User: An isoleucine beside the target's C-terminus sits among several hydrophobic side chains of my 92-residue minibinder. The target is a DUF6318 domain-containing protein from Micrococcales.

Target sequence: MTSHTSPFARLRYSAAAVVAASALMLTACNGGATPPGSESTSASGSASASATVTPSPTPTPSAVYKPADAKGKAQNVPVPVLPEAAKAETKEGLLAFSGHWFELLNYAYETGDVSGVEMLTSPTCELCSNITGSLTKNYAGDRWLAGGKLITPSVTTTFEPEPDGSYQVLVQVQQAAISYFAPGGSEFRSPTPPSDTGNVLLVEFKDGGWYLNGLHPIR

Starting binder: NFQKLMKYLRVISFTDFLKFKKKNGPVDDDPPDGGWFSSSSSSGSSEEEFFEILIKYLKKKFKNPEYYKKFKKKMKKEGLDDDLKELLKRIK

A model of the two together, with the target as the first chain:
Amino acid sequence: MTSHTSPFARLRYSAAAVVAASALMLTACNGGATPPGSESTSASGSASASATVTPSPTPTPSAVYKPADAKGKAQNVPVPVLPEAAKAETKEGLLAFSGHWFELLNYAYETGDVSGVEMLTSPTCELCSNITGSLTKNYAGDRWLAGGKLITPSVTTTFEPEPDGSYQVLVQVQQAAISYFAPGGSEFRSPTPPSDTGNVLLVEFKDGGWYLNGLHPIR
Amino acid sequence: NFQKLMKYLRVISFTDFLKFKKKNGPVDDDPPDGGWFSSSSSSGSSEEEFFEILIKYLKKKFKNPEYYKKFKKKMKKEGLDDDLKELLKRIK
Repeated sequence: MTSHTSPFARLRYSAAAVVAASALMLTACNGGATPPGSESTSASGSASASATVTPSPTPTPSAVYKPADAKGKAQNVPVPVLPEAAKAETKEGLLAFSGHWFELLNYAYETGDVSGVEMLTSPTCELCSNITGSLTKNYAGDRWLAGGKLITPSVTTTFEPEPDGSYQVLVQVQQAAISYFAPGGSEFRSPTPPSDTGNVLLVEFKDGGWYLNGLHPIR
Repeated sequence: NFQKLMKYLRVISFTDFLKFKKKNGPVDDDPPDGGWFSSSSSSGSSEEEFFEILIKYLKKKFKNPEYYKKFKKKMKKEGLDDDLKELLKRIK
């Protein structure tokens, strides 16, 4: 039984599905002639000016995401992109930023690269600094983590500013178990069990963007 | 459990509550080593102790009738009428 449940399909827009399906367009790697949409990199204003002299396209190797496991580090981990909604000082923007912050933290757990999450985190968040410091230590010496995915089943705010201009966001955070690997695949410490916790985020909008000022577990 | 606490925390000034909590109870939010919330590194207060401090805080704040009226309105606006009734039984 395959019921098409969009009787008012005036909403021919399926952006959510398109987001997932965009990987299919990228997987259309046919014989070295992968889509040459690479003029996109455009790094230089004239982009690769030399490339414009030669009409022949330069094939771009396919990058395949691979999660970390006992055999090695994660590869080709997508870099989280700030949602457009997070650019405004609105309730929707605050919630979008809060979710994005945890996506950046997920990236840090999977890659050991804490720079993205740190750019949106104030030094006043002592717990945040301790988390990123611990990640940096655990990734030292070509070691890596596997698992530890964070999800946020509940993200809520009343969107009422504090006198100092910050906002409160209540976030339920679930984290999968973490395994800790050294070169060769041996475990250098016992796994961290999964967790499920409530947290208060203190978030400020300044200089045209959101920043996390504090992170406080409810315990 | 923390889900009930989160309902009450939605309608208060958390920064004001933090000042109260620091003066009225030892709380150390040291992060777990390696994981966000590893149980092996927990030395902080339990959720029960957190709730007890929150109750003390609200008892103090509710001495101000204007705050109490505002708090009730906020709880109602957030759809937390039943949670408010439960909280008030604890505060007496």

What surrounds that isoleucine?

Model: Target Ile218 meets binder Phe2, Leu5, Met6 and Leu9 from helix 1, and Phe50 from helix 3. Binder helix 2 lies against the target's strands, and a long loop brings in Trp36 and Phe37. Every structure and binding outcome here is computed, not measured.

User: Binder loop residue Ser38 grazes target Thr192. If built, would Ser38→Asp beat the starting design?

Model: Probably not; they are predicted to be about even. The aspartate finds no lasting partner, and binder Phe2 loses touch with target Ile218. The starting design stays.

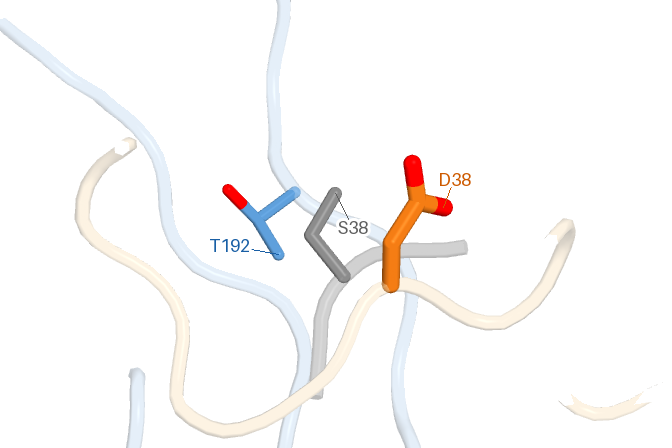
Ser38→Asp near target Thr192, with the old side chain gray, the new one orange and the target blue. In every panel, a dashed line is a polar contact in that particular model; a bond that most other predictions lack is treated as absent in the text.

User: Binder Leu9 touches target Ile218, while Phe14, in helix 2, rests against target Gln168, Val200, Leu202 and His216. Does Leu9→Val with Phe14→Leu retain, exceed or fall short of the starting binding?

Model: It falls far short in the predictions and is dropped. Binder Val9 meets target Leu170 instead. Binder Leu14 keeps a backbone hydrogen bond to target Gln168 but no longer reaches Leu202 or His216. The smaller side chains probably underfill this surface, though neither can be blamed alone.

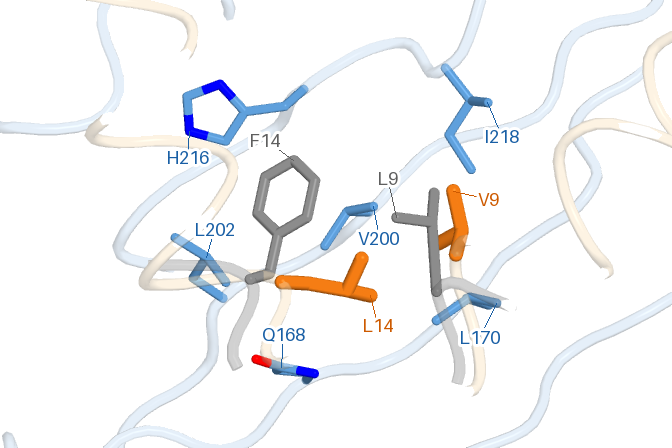
Phe14→Leu and Leu9→Val with target Gln168, Leu170, Val200, Leu202, His216 and Ile218.

User: Binder Leu5 leans on target Ile218, and Leu18, in helix 2, on target His216. Would you keep or drop Leu5→Phe with Leu18→Glu?

Model: Drop it; predicted binding suffers badly. Binder Phe5 has no stable target contact, and Glu18 only brushes target His216. The ring may fit poorly, the charge may be a poor replacement for a hydrophobic contact, or both.

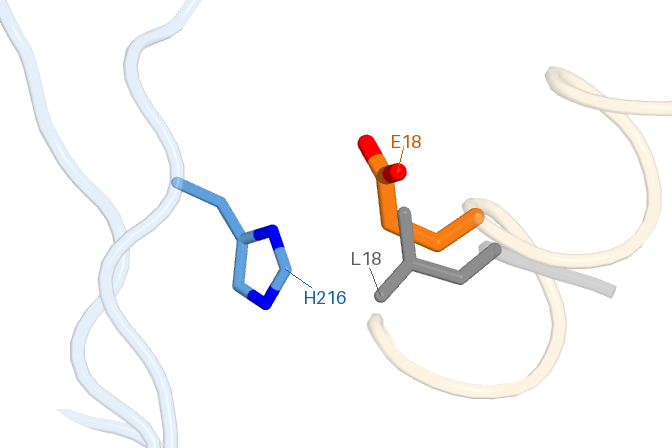
Leu18→Glu beside target His216.

User: Binder Ser13, just before helix 2, hydrogen-bonds to target Glu162. How would Ser13→Thr with Leu18→Trp affect complex formation?

Model: It is predicted to be essentially unaffected, so neither is adopted. Binder Trp18 still covers target His216, suggesting room for a large ring. Binder Thr13 touches target Glu162 without the old hydrogen bond, but new bonds to that glutamate from the backbone of binder Phe14 and Thr15 may compensate.

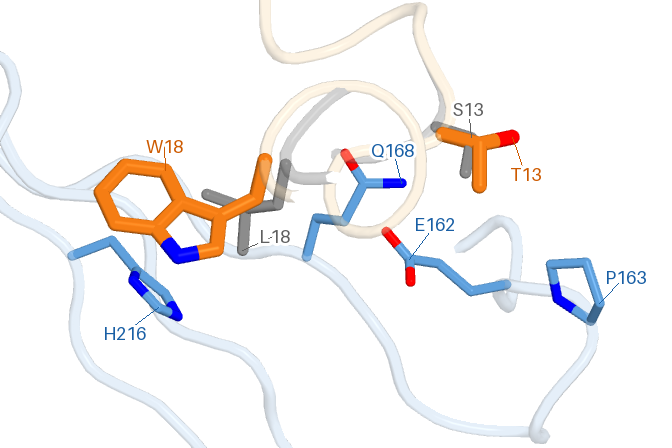
Ser13→Thr and Leu18→Trp with target Glu162, Pro163, Gln168 and His216.

User: Does Leu5→Ile, against target Ile218, cost anything when paired with Lys23→Glu, at a helix 2 position with no regular target partner?

Model: No, it gains predicted binding and becomes the best design so far, so both substitutions carry forward. Binder Ile5 still touches target Ile218, and binder Glu23 stays off the interface. The contacts don't explain the gain or show which substitution supplies it.

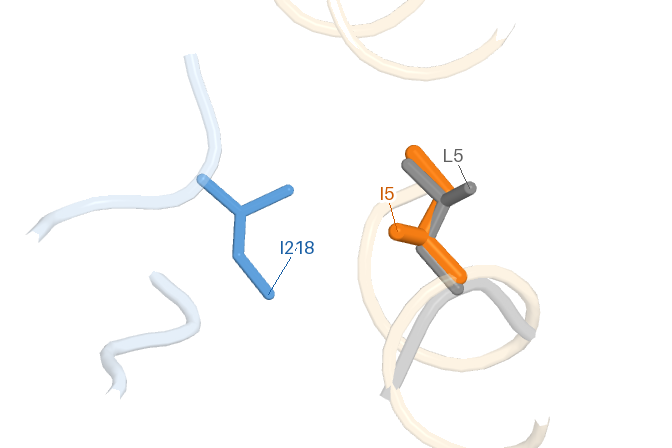
Leu5→Ile beside target Ile218.

User: Binder Phe2 nestles against target Gln172, Asp196, Thr197, Gly198 and Ile218. Would Phe2→Asn, with Leu18→Tyr beside target His216, beat the best design so far?

Model: Probably not; it is predicted to fall short and is set aside. Binder Tyr18 keeps its histidine contact, but Asn2 holds none of the phenylalanine's partners. Since tryptophan was tolerated at binder position 18, losing the Phe2 ring is the likelier cause, though it isn't isolated.

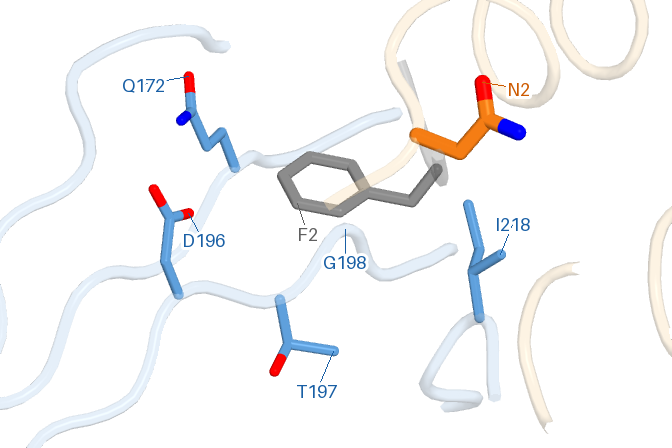
Phe2→Asn with target Gln172, Asp196, Thr197, Gly198 and Ile218.

User: Binder loop residue Ile12 hydrogen-bonds through its backbone to target Gln168. Does Ile12→Phe match, exceed or fall short of the best design so far?

Model: It falls short in predicted binding, so isoleucine stays. The backbone bond survives, and the contacts offer no explanation.

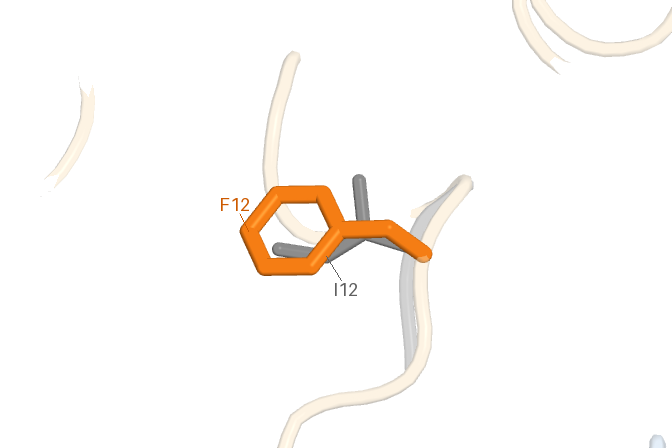
Ile12→Phe, with no target residue near enough to draw.

User: Binder Gly35, in the long loop, skims target Tyr109. Keep or drop Gly35→Gln?

Model: Keep it; modelled binding improves, and it joins Ile5 and Glu23 in the best design so far. The glutamine only brushes target Thr192, Pro193 and Arg219, but its neighbours shift. Binder Trp36 gains target Asn130 and Ser134 while leaving Leu215, binder Pro31 meets target Arg219, and binder Gly34 loses its bond to target Ser134. Replacing a flexible glycine may favour a loop shape that fits better overall.

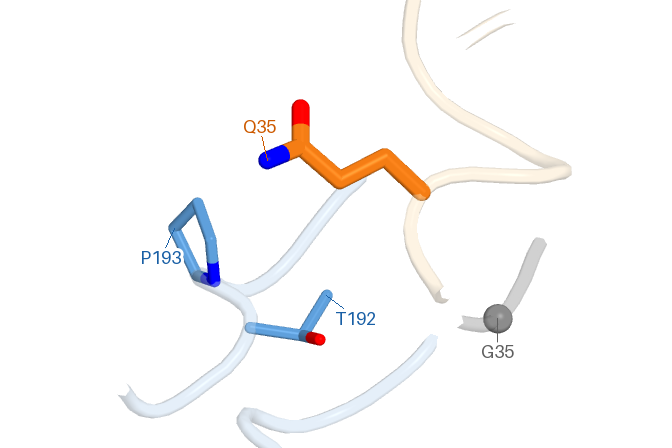
Gly35→Gln near target Thr192 and Pro193, with the old binder laid onto the new pose.

User: Binder loop residue Ser39 lightly touches target Thr197, Ile218 and Arg219. What would Ser39→Tyr do to complex formation?

Model: Little change is predicted, so serine stays. The tyrosine merely grazes target Arg219. Binder Asp33 gains a hydrogen bond to target Asn138, while binder Phe37 and Ser38 lose backbone bonds to the target, perhaps an even trade.

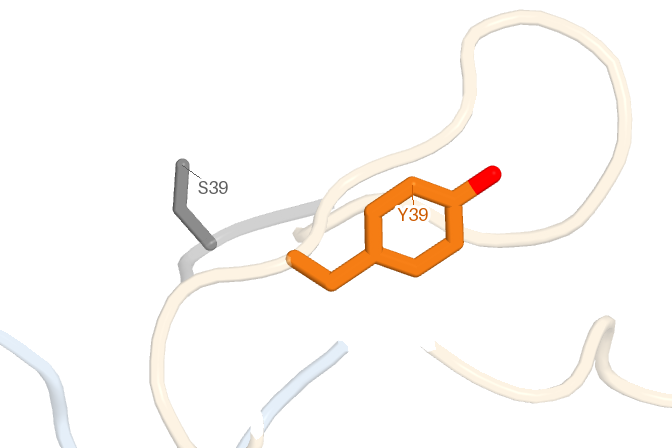
Ser39→Tyr, with the old binder laid onto the new pose and no target residue near enough to draw.

User: Binder Trp36 now lies against target Leu127, Asn130, Ile131 and Ser134, and binder Phe2 still covers the patch around target Thr197. Does Phe2→Gln with Trp36→Pro cost anything?

Model: Yes, predicted binding weakens, so both are dropped. Binder Gln2 hydrogen-bonds to the backbone of target Gly198 and Ile218 but covers less surface. Binder Pro36 keeps target Leu127 and Ile131 but loses Asn130 and Ser134. The new polar bonds apparently cannot make up for removing both aromatic side chains.

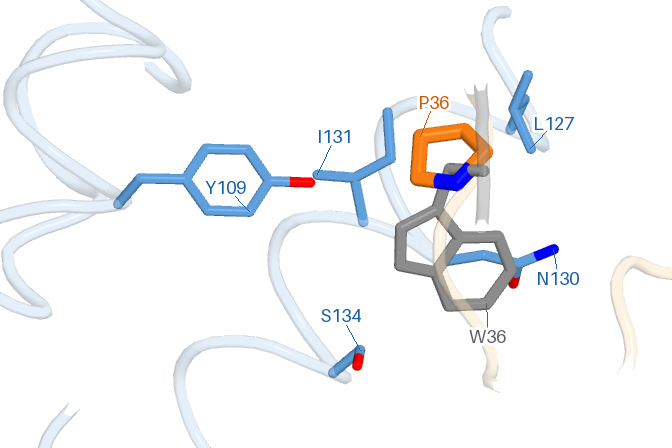
Trp36→Pro with target Tyr109, Leu127, Asn130, Ile131 and Ser134.

User: Binder loop residue Ser45 just reaches target Arg219. Would Ser45→Gly beat the best design so far?

Model: Probably not; they are expected to be even, and serine stays. Glycine makes the same glancing contact, suggesting the hydroxyl adds little.

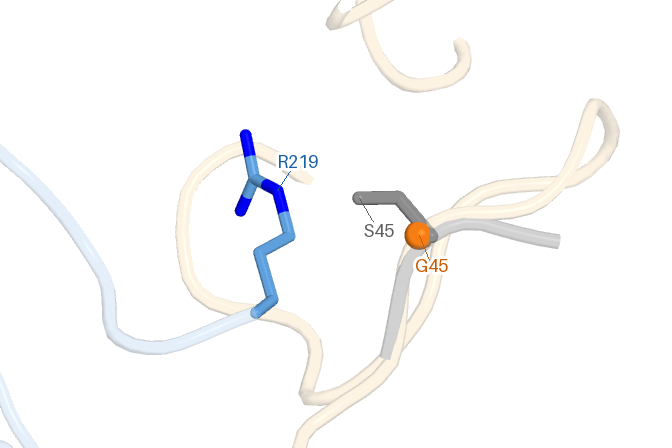
Ser45→Gly near target Arg219.

User: Binder Arg10, in helix 1, rests on target Leu170. Does Arg10→Gln retain, exceed or fall short of the current binding?

Model: It retains it in the predictions, and isn't adopted. Glutamine touches target Leu170 and Thr158, so this contact seems not to need a positive charge.

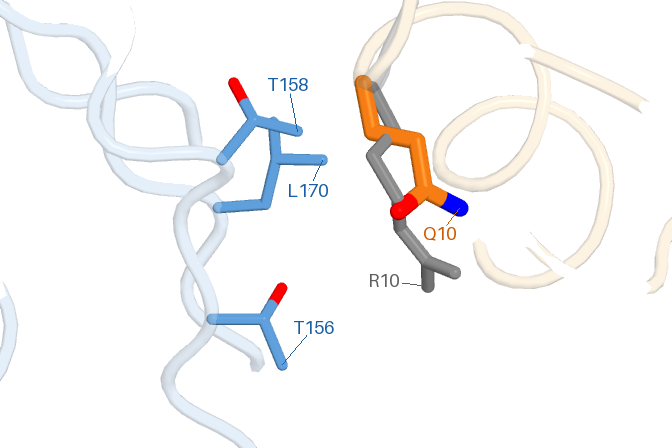
Arg10→Gln with target Thr156, Thr158 and Leu170.

User: Binder Thr15, in helix 2, hydrogen-bonds to target Glu162 and touches Leu202. Binder loop residue Gly34 skims target Ile178, Tyr180, Arg189 and Thr192. Keep or drop Thr15→Lys with Gly34→Asp?

Model: Either way; computed binding hardly shifts, so the best design so far stands. Binder Lys15 forms a salt bridge with target Asp164 and a hydrogen bond to Ser166. Binder Asp34 pairs with target Arg189 and bonds to Ser134 and Asn138. The cost of stripping water from these charges may cancel the benefit, and binder Asp33 loses its own bond to target Ser134.

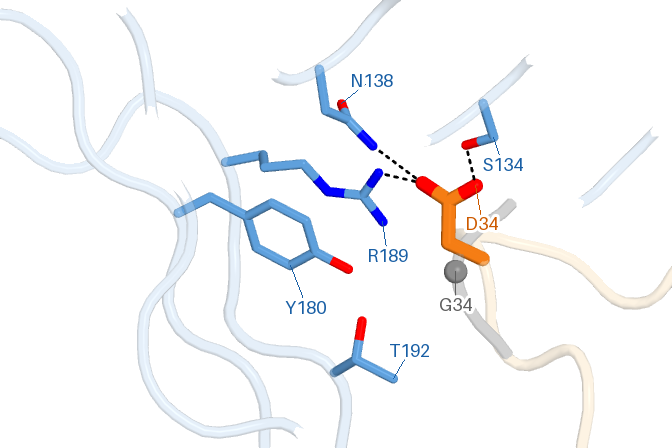
Gly34→Asp with target Ser134, Asn138, Tyr180, Arg189 and Thr192.

User: Binder Lys4, in helix 1, has no lasting target contact. What is the forecast for Lys4→Leu together with Arg10→Gln over target Leu170?

Model: Complex formation is predicted to be about the same, and neither carries forward. Binder Gln10 keeps the leucine contact, while binder Leu4 stays off the target, where extra hydrophobicity presumably offers little.

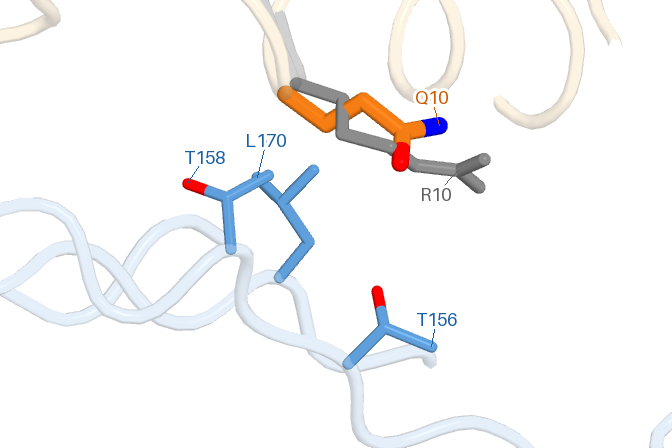
Arg10→Gln beside target Thr156, Thr158 and Leu170.

User: Binder Phe14 spans target Gln168, Val200, Leu202 and His216, and binder Trp36 lies along the target helix bearing Ile131. Does Phe14→Met with Trp36→Leu cost anything?

Model: Yes, modelled binding is weaker, so the pair is dropped. Binder Met14 misses target Leu202 and His216, as leucine did. Binder Leu36 touches target Tyr109 and Ile131 but gives up Leu127, Asn130 and Ser134. Reduced coverage is the likely reason, though the substitutions' shares can't be separated.

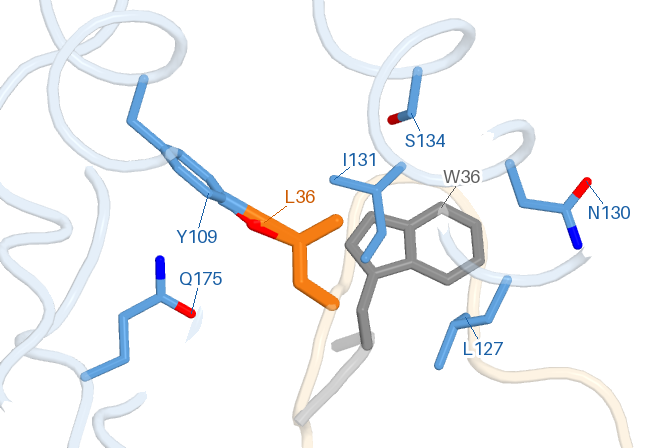
Trp36→Leu with target Tyr109, Leu127, Asn130, Ile131, Ser134 and Gln175.

User: Which design comes out best overall?

Model: The one carrying Leu5→Ile, Lys23→Glu and Gly35→Gln. It is predicted to bind better than the start, with a confidently modelled interface.

Final binder: NFQKIMKYLRVISFTDFLKFKKENGPVDDDPPDGQWFSSSSSSGSSEEEFFEILIKYLKKKFKNPEYYKKFKKKMKKEGLDDDLKELLKRIK

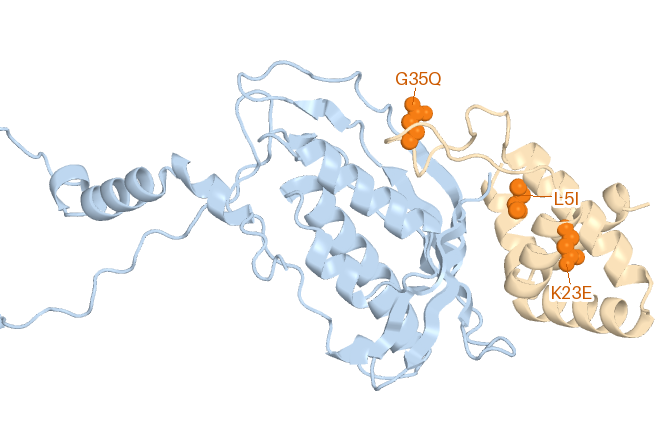
The final complex, with the target pale blue, the binder pale orange and the side chains that differ from the start as orange spheres.

User: What does this target want from a binder?

Model: The predictions favour broad aromatic side chains at binder positions 2, 14 and 36: Phe2 on the patch around target Thr197, Phe14 reaching target Leu202 and His216, and Trp36 along the target helix bearing Ile131. Every design replacing one fares worse, though always with a second substitution present. Binder Phe37, never varied, sits among hydrophobic target residues including Phe102, Leu105 and Val173.

They also favour aliphatic binder residues such as Ile5 and Leu9 around target Ile218, leucine or tryptophan at binder position 18 against target His216, and glutamine over glycine at binder position 35. On the binder, they argue against shrinking the aromatic anchors, against phenylalanine at 12, and against combining phenylalanine at 5 with glutamate at 18. Extra salt bridges from binder positions 15 and 34 bring no predicted gain, so preserving hydrophobic coverage comes first.